Side-chain preferences of a minibinder against hypoxanthine phosphoribosyltransferase

The target was hypoxanthine phosphoribosyltransferase, a purine salvage enzyme, from the Nitrospinae/Tectomicrobia group. The site consisted mostly of loops and included both ends of the chain, with aromatic and aliphatic side chains flanked by charged ones.

The target sequence was: MPLGNVVISQEEIRRRTAALAREIETAIPDGDLHVIITLKGGLFFGADLIRALRREVTLGFITASSYGGGTESTGKVLLKASDVGKITGRHVLIVEDIIDTGRTLEAVVGAIREQAPASVRTAALIDKPSRHKAPIDADFIGFPVEDVFLVGYGLDYAEKFRDLPDIRAFEL

The starting binder, 75 residues long, was: SKKAREKKLAELKAKMERNKKAMEKALAEPKIEKDDVDLITALSKFQIDRLEDESPEAAKELKNALDDFKRKANQ

Here is the predicted structure of the unmutated complex.
């Protein structure tokens, strides 16, 4: 089976990430910025984004998964927040690889807001507008994409293709 | 609109049929490759999730086919 078609090239990702960093710097007040990356898919975009920011950042991590682990979406998200860092009173930027239904983003934002940050903003490299179900949008969106099966740049199937420098679509 | 939803469902069902044919083709091979099993599984799960929104009956059909496929496929 041929490898999927490139939907977003490495160069497009680099250029858009730099532009997003400028938008974030303009929108978020001066001072320390605490960045929380949603693992594992957000690692790649998050790492590149924080290196594009021109301000001091601190870093935390959160892992999100669906309950049950089956082929069926339950609408529930399990959060593992053991390394989220200090949130109270801080400006927080949550970084996701992709907004699909928005349920992961909703769960993460809710959990972070319980810690009384000064502000919470959200960034996602990829958005699938046709898939939105939760009443939440990312504040900073890299690329709106059609609802196709995506891999690369942190996105995987069976832990494959996370390390690709671009984002590709598969179809049968 | 009703027309747009009907078109979307028809497209999803066409994709479901392609997934089922890919399963049948893979099982008919003398030696089934693990990478093909993994890809077919991932694409089928992707389609099952979309079908659940539009036709739970079709989603269950593909889910059952996937379960049977995985059981018959060996490593």
């Amino acid at each position: 089976m041929p490898l999927g078609n490139v939907v977003i090239s490495q160069e497009e990702i680099r250029r858009r990430t730099a532009a997003l960093a400028r938008e974030i710097e303009t929108a978020i007040p001066d001072g320390d910025l605490h960045v929380i990356i949603t693992l594992k898919g957000g690692l790649f975009f998050g790492a590149d984004l924080i290196r594009a920011l021109r301000r001091e950042v601190t870093l935390g991590f959160i892992t999100a998964s669906s309950y049950g682990g089956g082929t069926e979406s339950t609408g529930k998200v399990l959060l593992k927040a053991s390394d989220v860092g200090k949130i109270t009173g801080r400006h927080v930027l949550i970084v996701e690889d992709i907004i699909d239904t928005g349920r992961t983003l909703e769960a993460v934002v809710g959990a972070i807001r319980e810690q009384a940050p000064a502000s919470v903003r959200t960034a996602a490299l990829i958005d699938k507008p046709s898939r939105h179900k939760a009443p939440i949008d990312a504040d900073f969106i890299g690329f709106p994409v059609e609802d196709v099966f995506l891999v690369g740049y942190g996105l995987d199937y069976a832990e494959k293709f996370r390390d690709l420098p671009d984002i590709r679509a598969f179809e049968l | 609109s009703k027309k747009a939803r009907e078109k979307k469902l028809a497209e999803l069902k066409a994709k479901m049929e392609r997934n089922k044919k890919a399963m049948e083709k893979a099982l008919a091979e003398p030696k089934i490759e693990k990478d093909d099993v993994d890809l077919i599984t991932a694409l089928s799960k992707f389609q099952i999730d979309r079908l659940e929104d539009e036709s739970p009956e079709a989603a269950k059909e593909l889910k059952n086919a996937l379960d049977d496929f995985k059981r018959k496929a060996n490593q």

Helix 2 of the binder supplied most of the starting interface. Its L39, A42, L43 and F46 covered a hydrophobic patch built around target F149, Y157, F170 and L172. At one end of the helix, D35 and D38 paired with target K160, while at the other D49, R50 and D53 met a charged cluster around target R131. All structures here were computed, and each verdict on binding was a prediction drawn from the modeled interface, with nothing measured. In each round, a script applied several swaps to the incumbent, the best binder up to that point.

Round 1 tested D38→E + R50→K + D53→E + K63→L. Binder D38 had formed a salt bridge with target K160, R50 with target D100 and D147, and D53 with target R131 and K133, while K63 grazed target T71 and E72. Predicted affinity fell sharply, and the variant could not be placed reliably. The three helix 2 swaps all preserved charge, suggesting that side-chain length and shape also mattered.

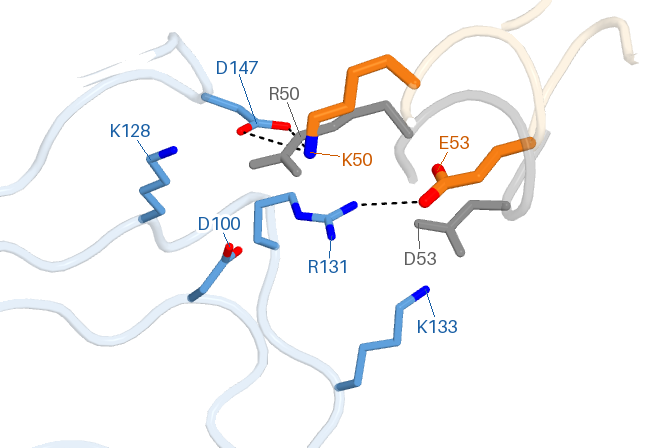
Binder swaps R50→K + D53→E are shown near target D100, R131, K133 and D147, with old side chains gray, new ones orange and target residues blue. Here and below, any dashes link polar atoms that lie close in one sampled model; the text follows the consensus of the predictions, so the two can differ.

Round 2 introduced D38→Q + L43→F + F46→W + D53→S. Between the two salt-bridging aspartates, binder L43 had rested on target F149, F170 and L172, and F46 on target D147, V148 and F149. The combination was disfavored by the calculation. No dependable binding mode emerged, although neutralizing both acids plausibly weakened the attraction at both ends of the helix.

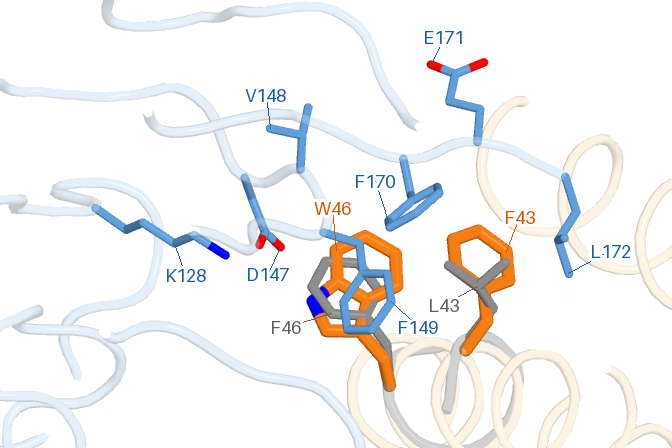
Binder swaps L43→F + F46→W are shown with target D147, V148, F149, F170 and L172.

In round 3, D35→W + D38→W + I48→T replaced both binder partners of target K160 and an isoleucine lying against target T71. This was predicted to be strongly deleterious. The new contacts were uncertain, but two bulky, neutral indoles would be poor substitutes for carboxylates beside a lysine.

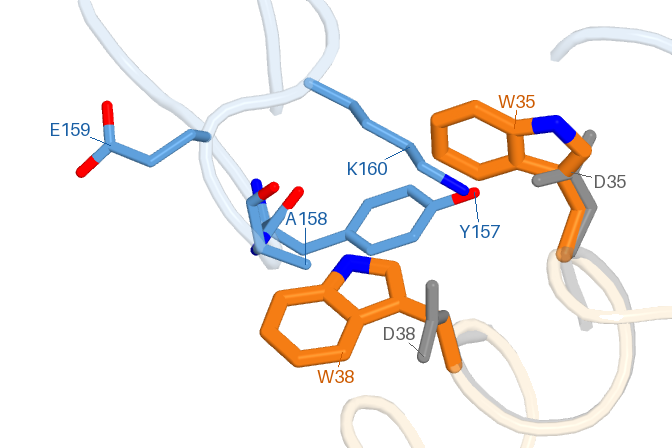
Binder swaps D35→W + D38→W are overlaid on the incumbent's pose beside target Y157, A158 and K160.

Round 4 combined R18→F + A42→I + R50→K. Binder R18, in helix 1, had brushed target L172, A42 had sat against target F149 and Y157, and R50 had bridged two target aspartates. Predicted affinity decreased greatly, leaving no trustworthy geometry. A branched isoleucine may have crowded the aromatic rings, and lysine may have spanned the two acids less well than the broad guanidinium group of arginine.

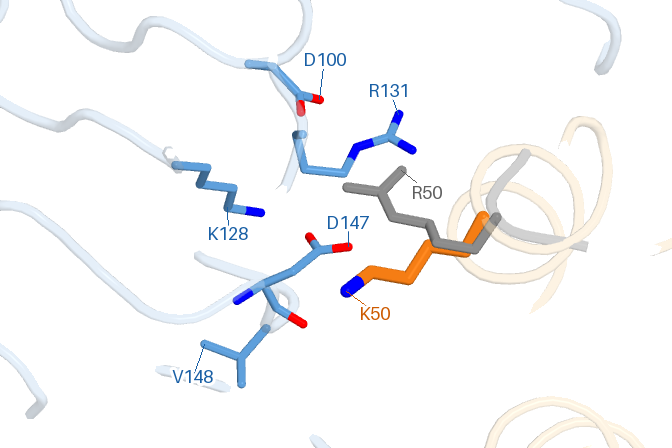
Binder swap R50→K is superimposed on the incumbent's pose among target D100, K128, R131 and D147.

Round 5 made R18→K + L43→F + I48→T + D53→N. On the target, the old residues had respectively touched L172 lightly, covered part of the hydrophobic patch, leaned on T71, and paired with R131 and K133. The set was computed to be highly unfavorable. With the binder's position unresolved, the loss of charge at its residue 53 was only one possible cause.

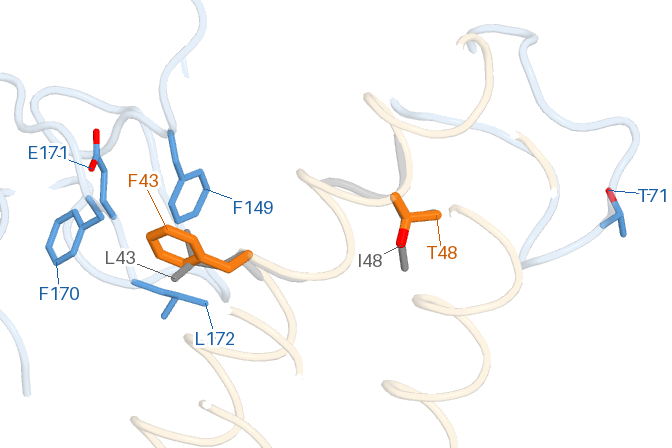
Binder swaps L43→F + I48→T appear with target T71, F149, F170 and L172.

The swaps of round 6 were A42→I + L43→E + R50→L + E52→D. Binder A42 and L43 had both contacted target F149, R50 had engaged target D100 and D147, and E52 had no persistent partner. Predicted affinity fell steeply, and no reliable complex resulted. Putting a carboxylate on a nonpolar surface and a hydrocarbon among charges probably mismatched both regions.

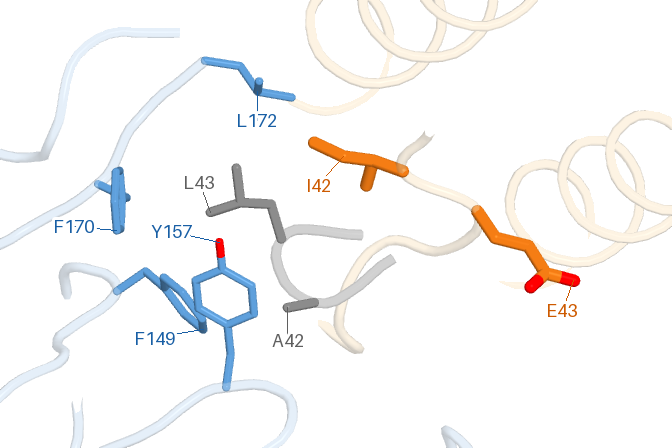
Binder swaps A42→I + L43→E are laid onto the incumbent's pose against target F149, Y157, F170 and L172.

Round 7, R18→Y + R50→W, exchanged the binder arginine that skimmed target L172 and the one that joined target D100 and D147. The calculation strongly disfavored the pair. Although the variant's contacts could not be established, tryptophan cannot form salt bridges, which made position 50 the likelier source of the penalty.

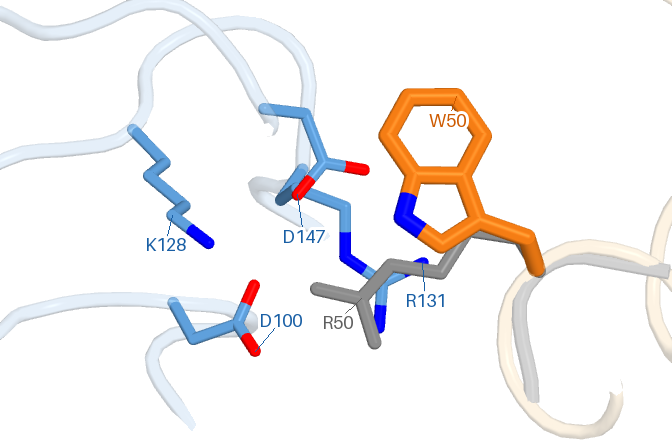
Binder swap R50→W is overlaid on the incumbent's pose near target D100, K128, R131 and D147.

Round 8 tested L39→F + L43→Y. Binder L39 had lain against target M1, Y157 and F170, and L43 against target F149, F170 and L172. Predicted affinity rose, and this variant replaced the starting design as the incumbent. F39 kept the leucine's partners and also reached target F149 and L172, while Y43 retained target F149 and L172 and traded F170 for E171. The larger rings appeared to cover the patch more fully, though neither swap was tested alone.

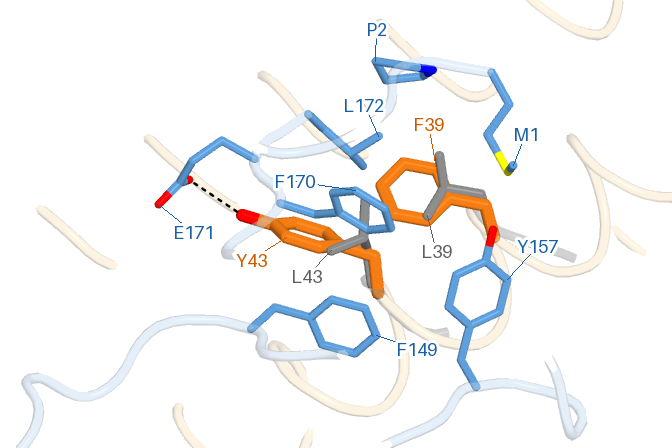
Binder swaps L39→F + L43→Y are shown against target M1, F149, Y157, F170, E171 and L172.

Round 9 applied D36→M + F39→I + F46→Y + R50→D. Binder D36 had only grazed target M1, the two phenylalanines had shared target F149, and R50 had paired with target D100 and D147. The result was computed to be very unfavorable, with no well-defined placement. An aspartate facing two target aspartates would be expected to repel them, perhaps compounding the loss of the ring at position 39.

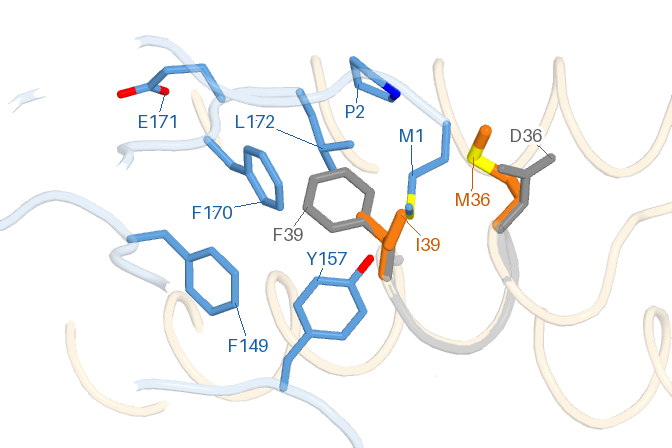
Binder swaps D36→M + F39→I are superimposed on the incumbent's pose beside target M1, F149, Y157 and F170.

In round 10, D36→V + D38→Y removed the binder acid that brushed target M1 and the one that touched target A158 and paired with K160. Predicted affinity decreased markedly. V36 made no lasting contact, and Y38 lay against target K160 without a salt bridge. Since D36 had been peripheral, the likeliest reading was that packing on this lysine could not replace charge pairing.

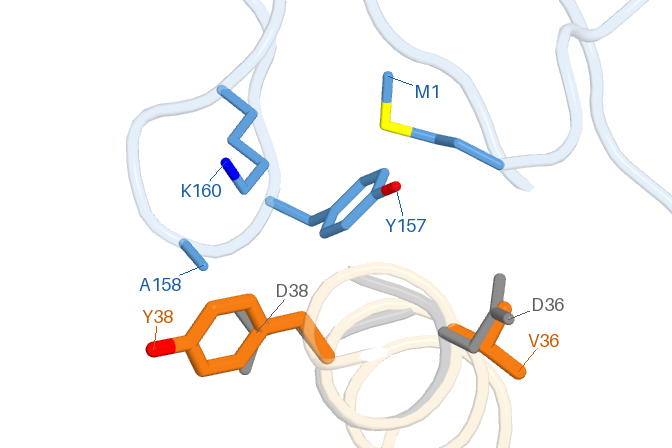
Binder swaps D36→V + D38→Y appear with target M1, Y157, A158 and K160.

Round 11 paired F39→L + F46→W. Binder F39 had spanned target M1, F149, Y157, F170 and L172, and F46 had covered target D147, V148 and F149. The change was predicted to be deleterious. L39 no longer reached target F149 or L172, whereas W46 kept the same partners and binder I40 gained a contact with target M1. Reduced coverage at position 39 offered an explanation, although a cost from the bulkier tryptophan could not be excluded.

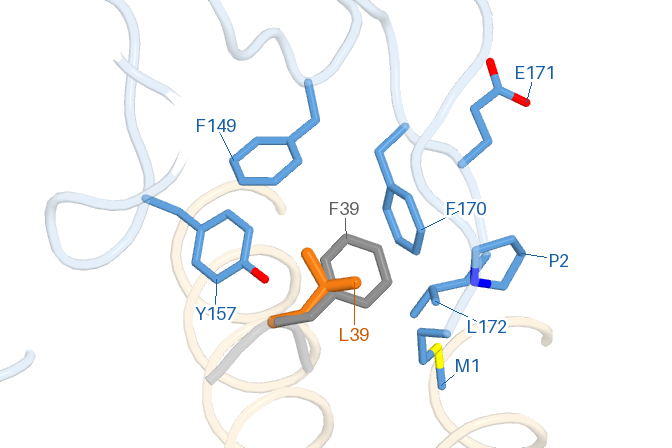
Binder swap F39→L is shown with target M1, F149, Y157, F170 and L172.

Round 12 introduced D38→V + F39→M, altering a binder salt bridge to target K160 and the adjacent ring on the hydrophobic patch. Predicted affinity fell. V38 merely rested on target K160, and M39 contacted target F161 and F170. Elsewhere, binder I40 met target M1, Y43 met target F170, and K45 hydrogen-bonded to target Y157. These additions apparently did not make up for the missing charge and ring.

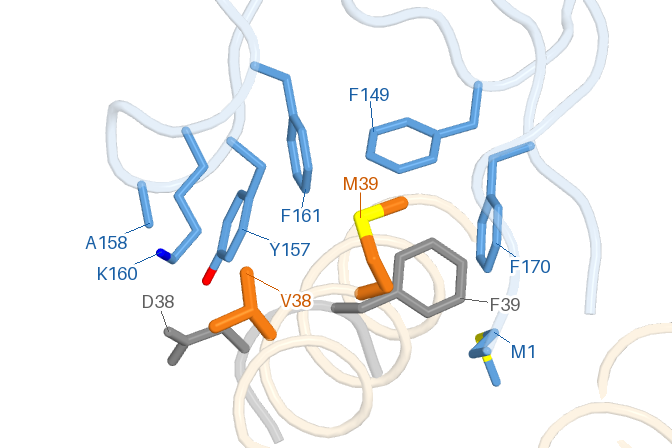
Binder swaps D38→V + F39→M are drawn beside target Y157, K160, F161 and F170.

Round 13 comprised D36→E + D38→G + A42→K. Binder D36 had lain at the edge of target M1, D38 beside target A158 and K160, and A42 against target F149 and Y157. The calculation heavily disfavored the variant and left its orientation uncertain. Glycine removed a charge and tends to destabilize helices, while a long, charged lysine probably fitted poorly where a methyl group had met two rings.

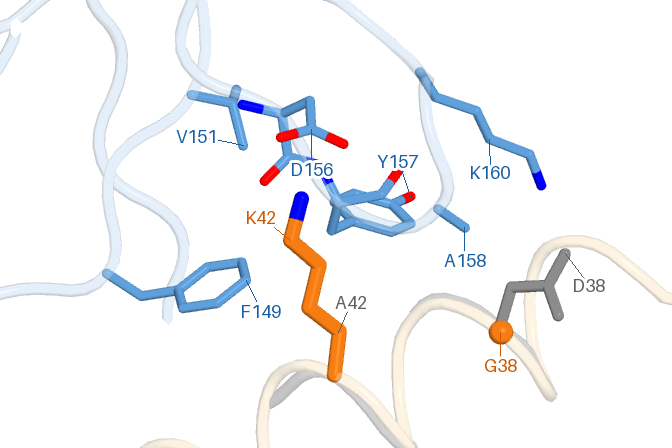
Binder swaps D38→G + A42→K are laid onto the incumbent's pose near target F149, Y157, A158 and K160.

Round 14 tested R50→Y + D53→E + K63→L. Binder R50 and D53 had engaged the cluster around target R131, and in this incumbent K63, in helix 3, had formed a salt bridge with target E72. A large decrease in predicted affinity followed. No credible pose was available to inspect, but two of the three positions could no longer form ion pairs, which may have accounted for it.

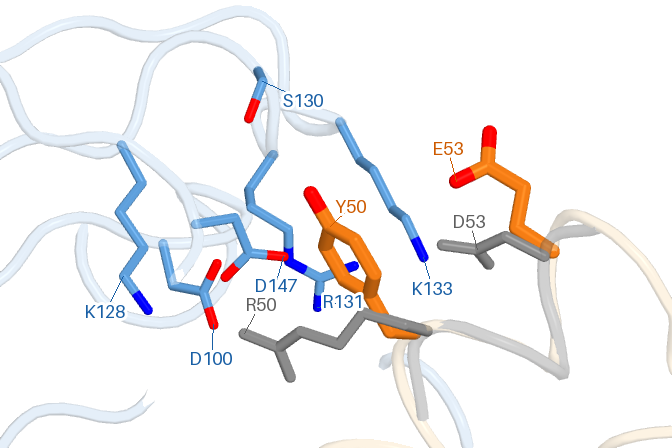
Binder swaps R50→Y + D53→E are overlaid on the incumbent's pose among target D100, R131, K133 and D147.

Round 15 made R18→K + N19→L + K45→R. Binder N19 had rested on target L172, which R18 just reached, and K45 had leaned on target T71. The set was predicted to be beneficial, and all three swaps entered the incumbent. L19 and K18 met target L172 much as their predecessors had, R45 only skimmed target G70 and T71, and binder K63 gained packing against target E72. A leucine plausibly suited target L172 better than a polar amide did, but its contribution was not isolated.

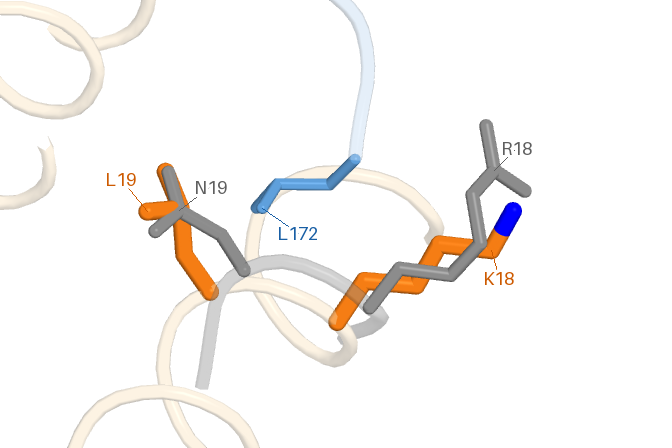
Binder swaps R18→K + N19→L are shown next to target L172.

In round 16, F39→Y + Y43→L changed the binder ring that stretched across the patch and the one touching target F149, E171 and L172. Predicted affinity fell substantially. Y39 lost target F149 and L172, L43 lost target E171, and binder K63 ceased to pack against target E72. The added hydroxyl may have displaced the ring at position 39, while the shorter leucine probably covered less of the target's C-terminus.

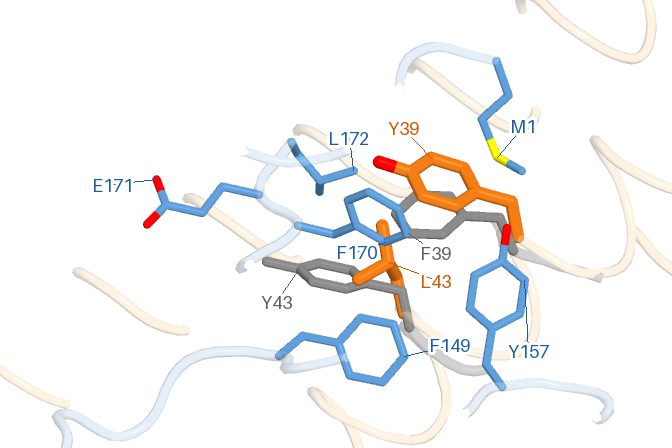
Binder swaps F39→Y + Y43→L appear against target F149, Y157, F170, E171 and L172.

Round 17 combined R45→K + Q47→V + L62→F + K70→I. Binder R45 and K70 had made only glancing contact with the loop carrying target T71, and Q47 and L62 had no steady target partner. The calculation favored this variant, which became the incumbent. The restored K45 settled against target T71, I70 remained marginal, and V47 and F62 stayed off the interface. Binder Y43 left target E171 to pack against F170 and hydrogen-bond to its backbone, K15 reached target L172, and D49 no longer lay near the like charge of target D100, although F39 lost target F149. The swapped residues' own contacts explained little; altered packing within the binder may have adjusted how its helices met the target.

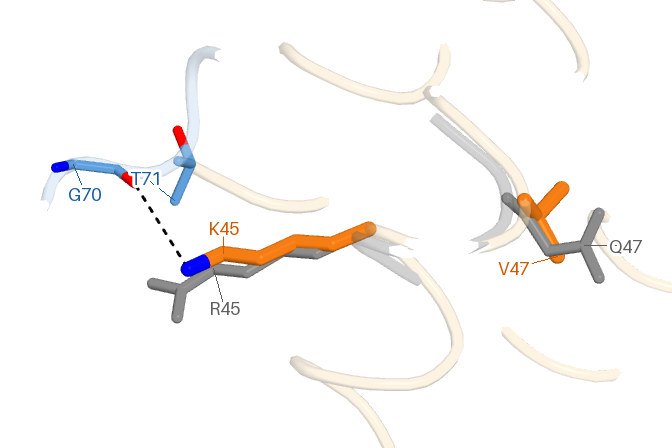
Binder swaps R45→K + Q47→V are shown with target G70 and T71.

The round 17 design was the best overall, with a predicted affinity far above that of the start. It carried R18→K + N19→L + L39→F + L43→Y + Q47→V + L62→F + K70→I, position 45 having returned to lysine.

Its sequence was: SKKAREKKLAELKAKMEKLKKAMEKALAEPKIEKDDVDFITAYSKFVIDRLEDESPEAAKEFKNALDDFIRKANQ

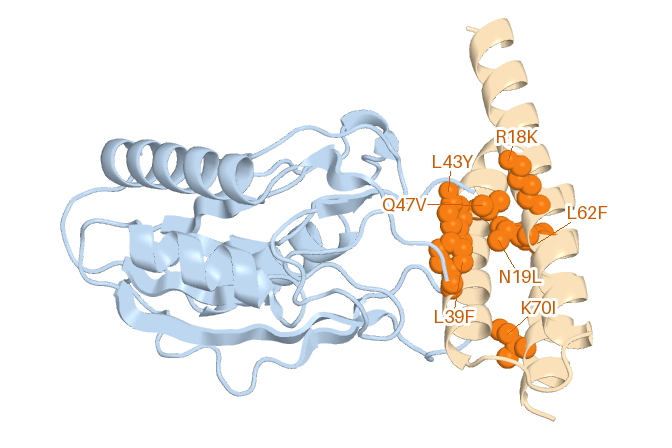
The whole final complex is shown with the target pale blue, the binder pale orange and side chains that differ from the start as orange spheres.

Taken together, the predictions favored a binder helix with an aromatic center and matched charges at each end, although swaps always came in groups and single-position preferences remained inferences. On the target's hydrophobic patch, the preferred binder residues were phenylalanine at 39 and 46, a small alanine at 42, and at 43 a tyrosine able both to pack and to hydrogen-bond. Variants with an aliphatic residue, methionine or tyrosine at 39, a larger residue at 42, or tyrosine or tryptophan at 46 were all disfavored. At the margins, the favored design surrounded target L172 with binder K15, K18 and L19, and met target T71 with binder K45, L66 and D67.

For the charged flanks, the predictions favored binder aspartates at 35 and 38 facing target K160, aspartates at 49 and 53 facing target R131, the latter also reaching K133, and arginine at 50 between target D100 and D147. Position 49 was never varied, but every variant that altered 35, 38, 50 or 53 had lower predicted affinity, even when the swap preserved charge. The calculations thus favored leaving these salt bridges intact, keeping charge off the center of the patch, and extending nonpolar contact toward the target's C-terminal leucine.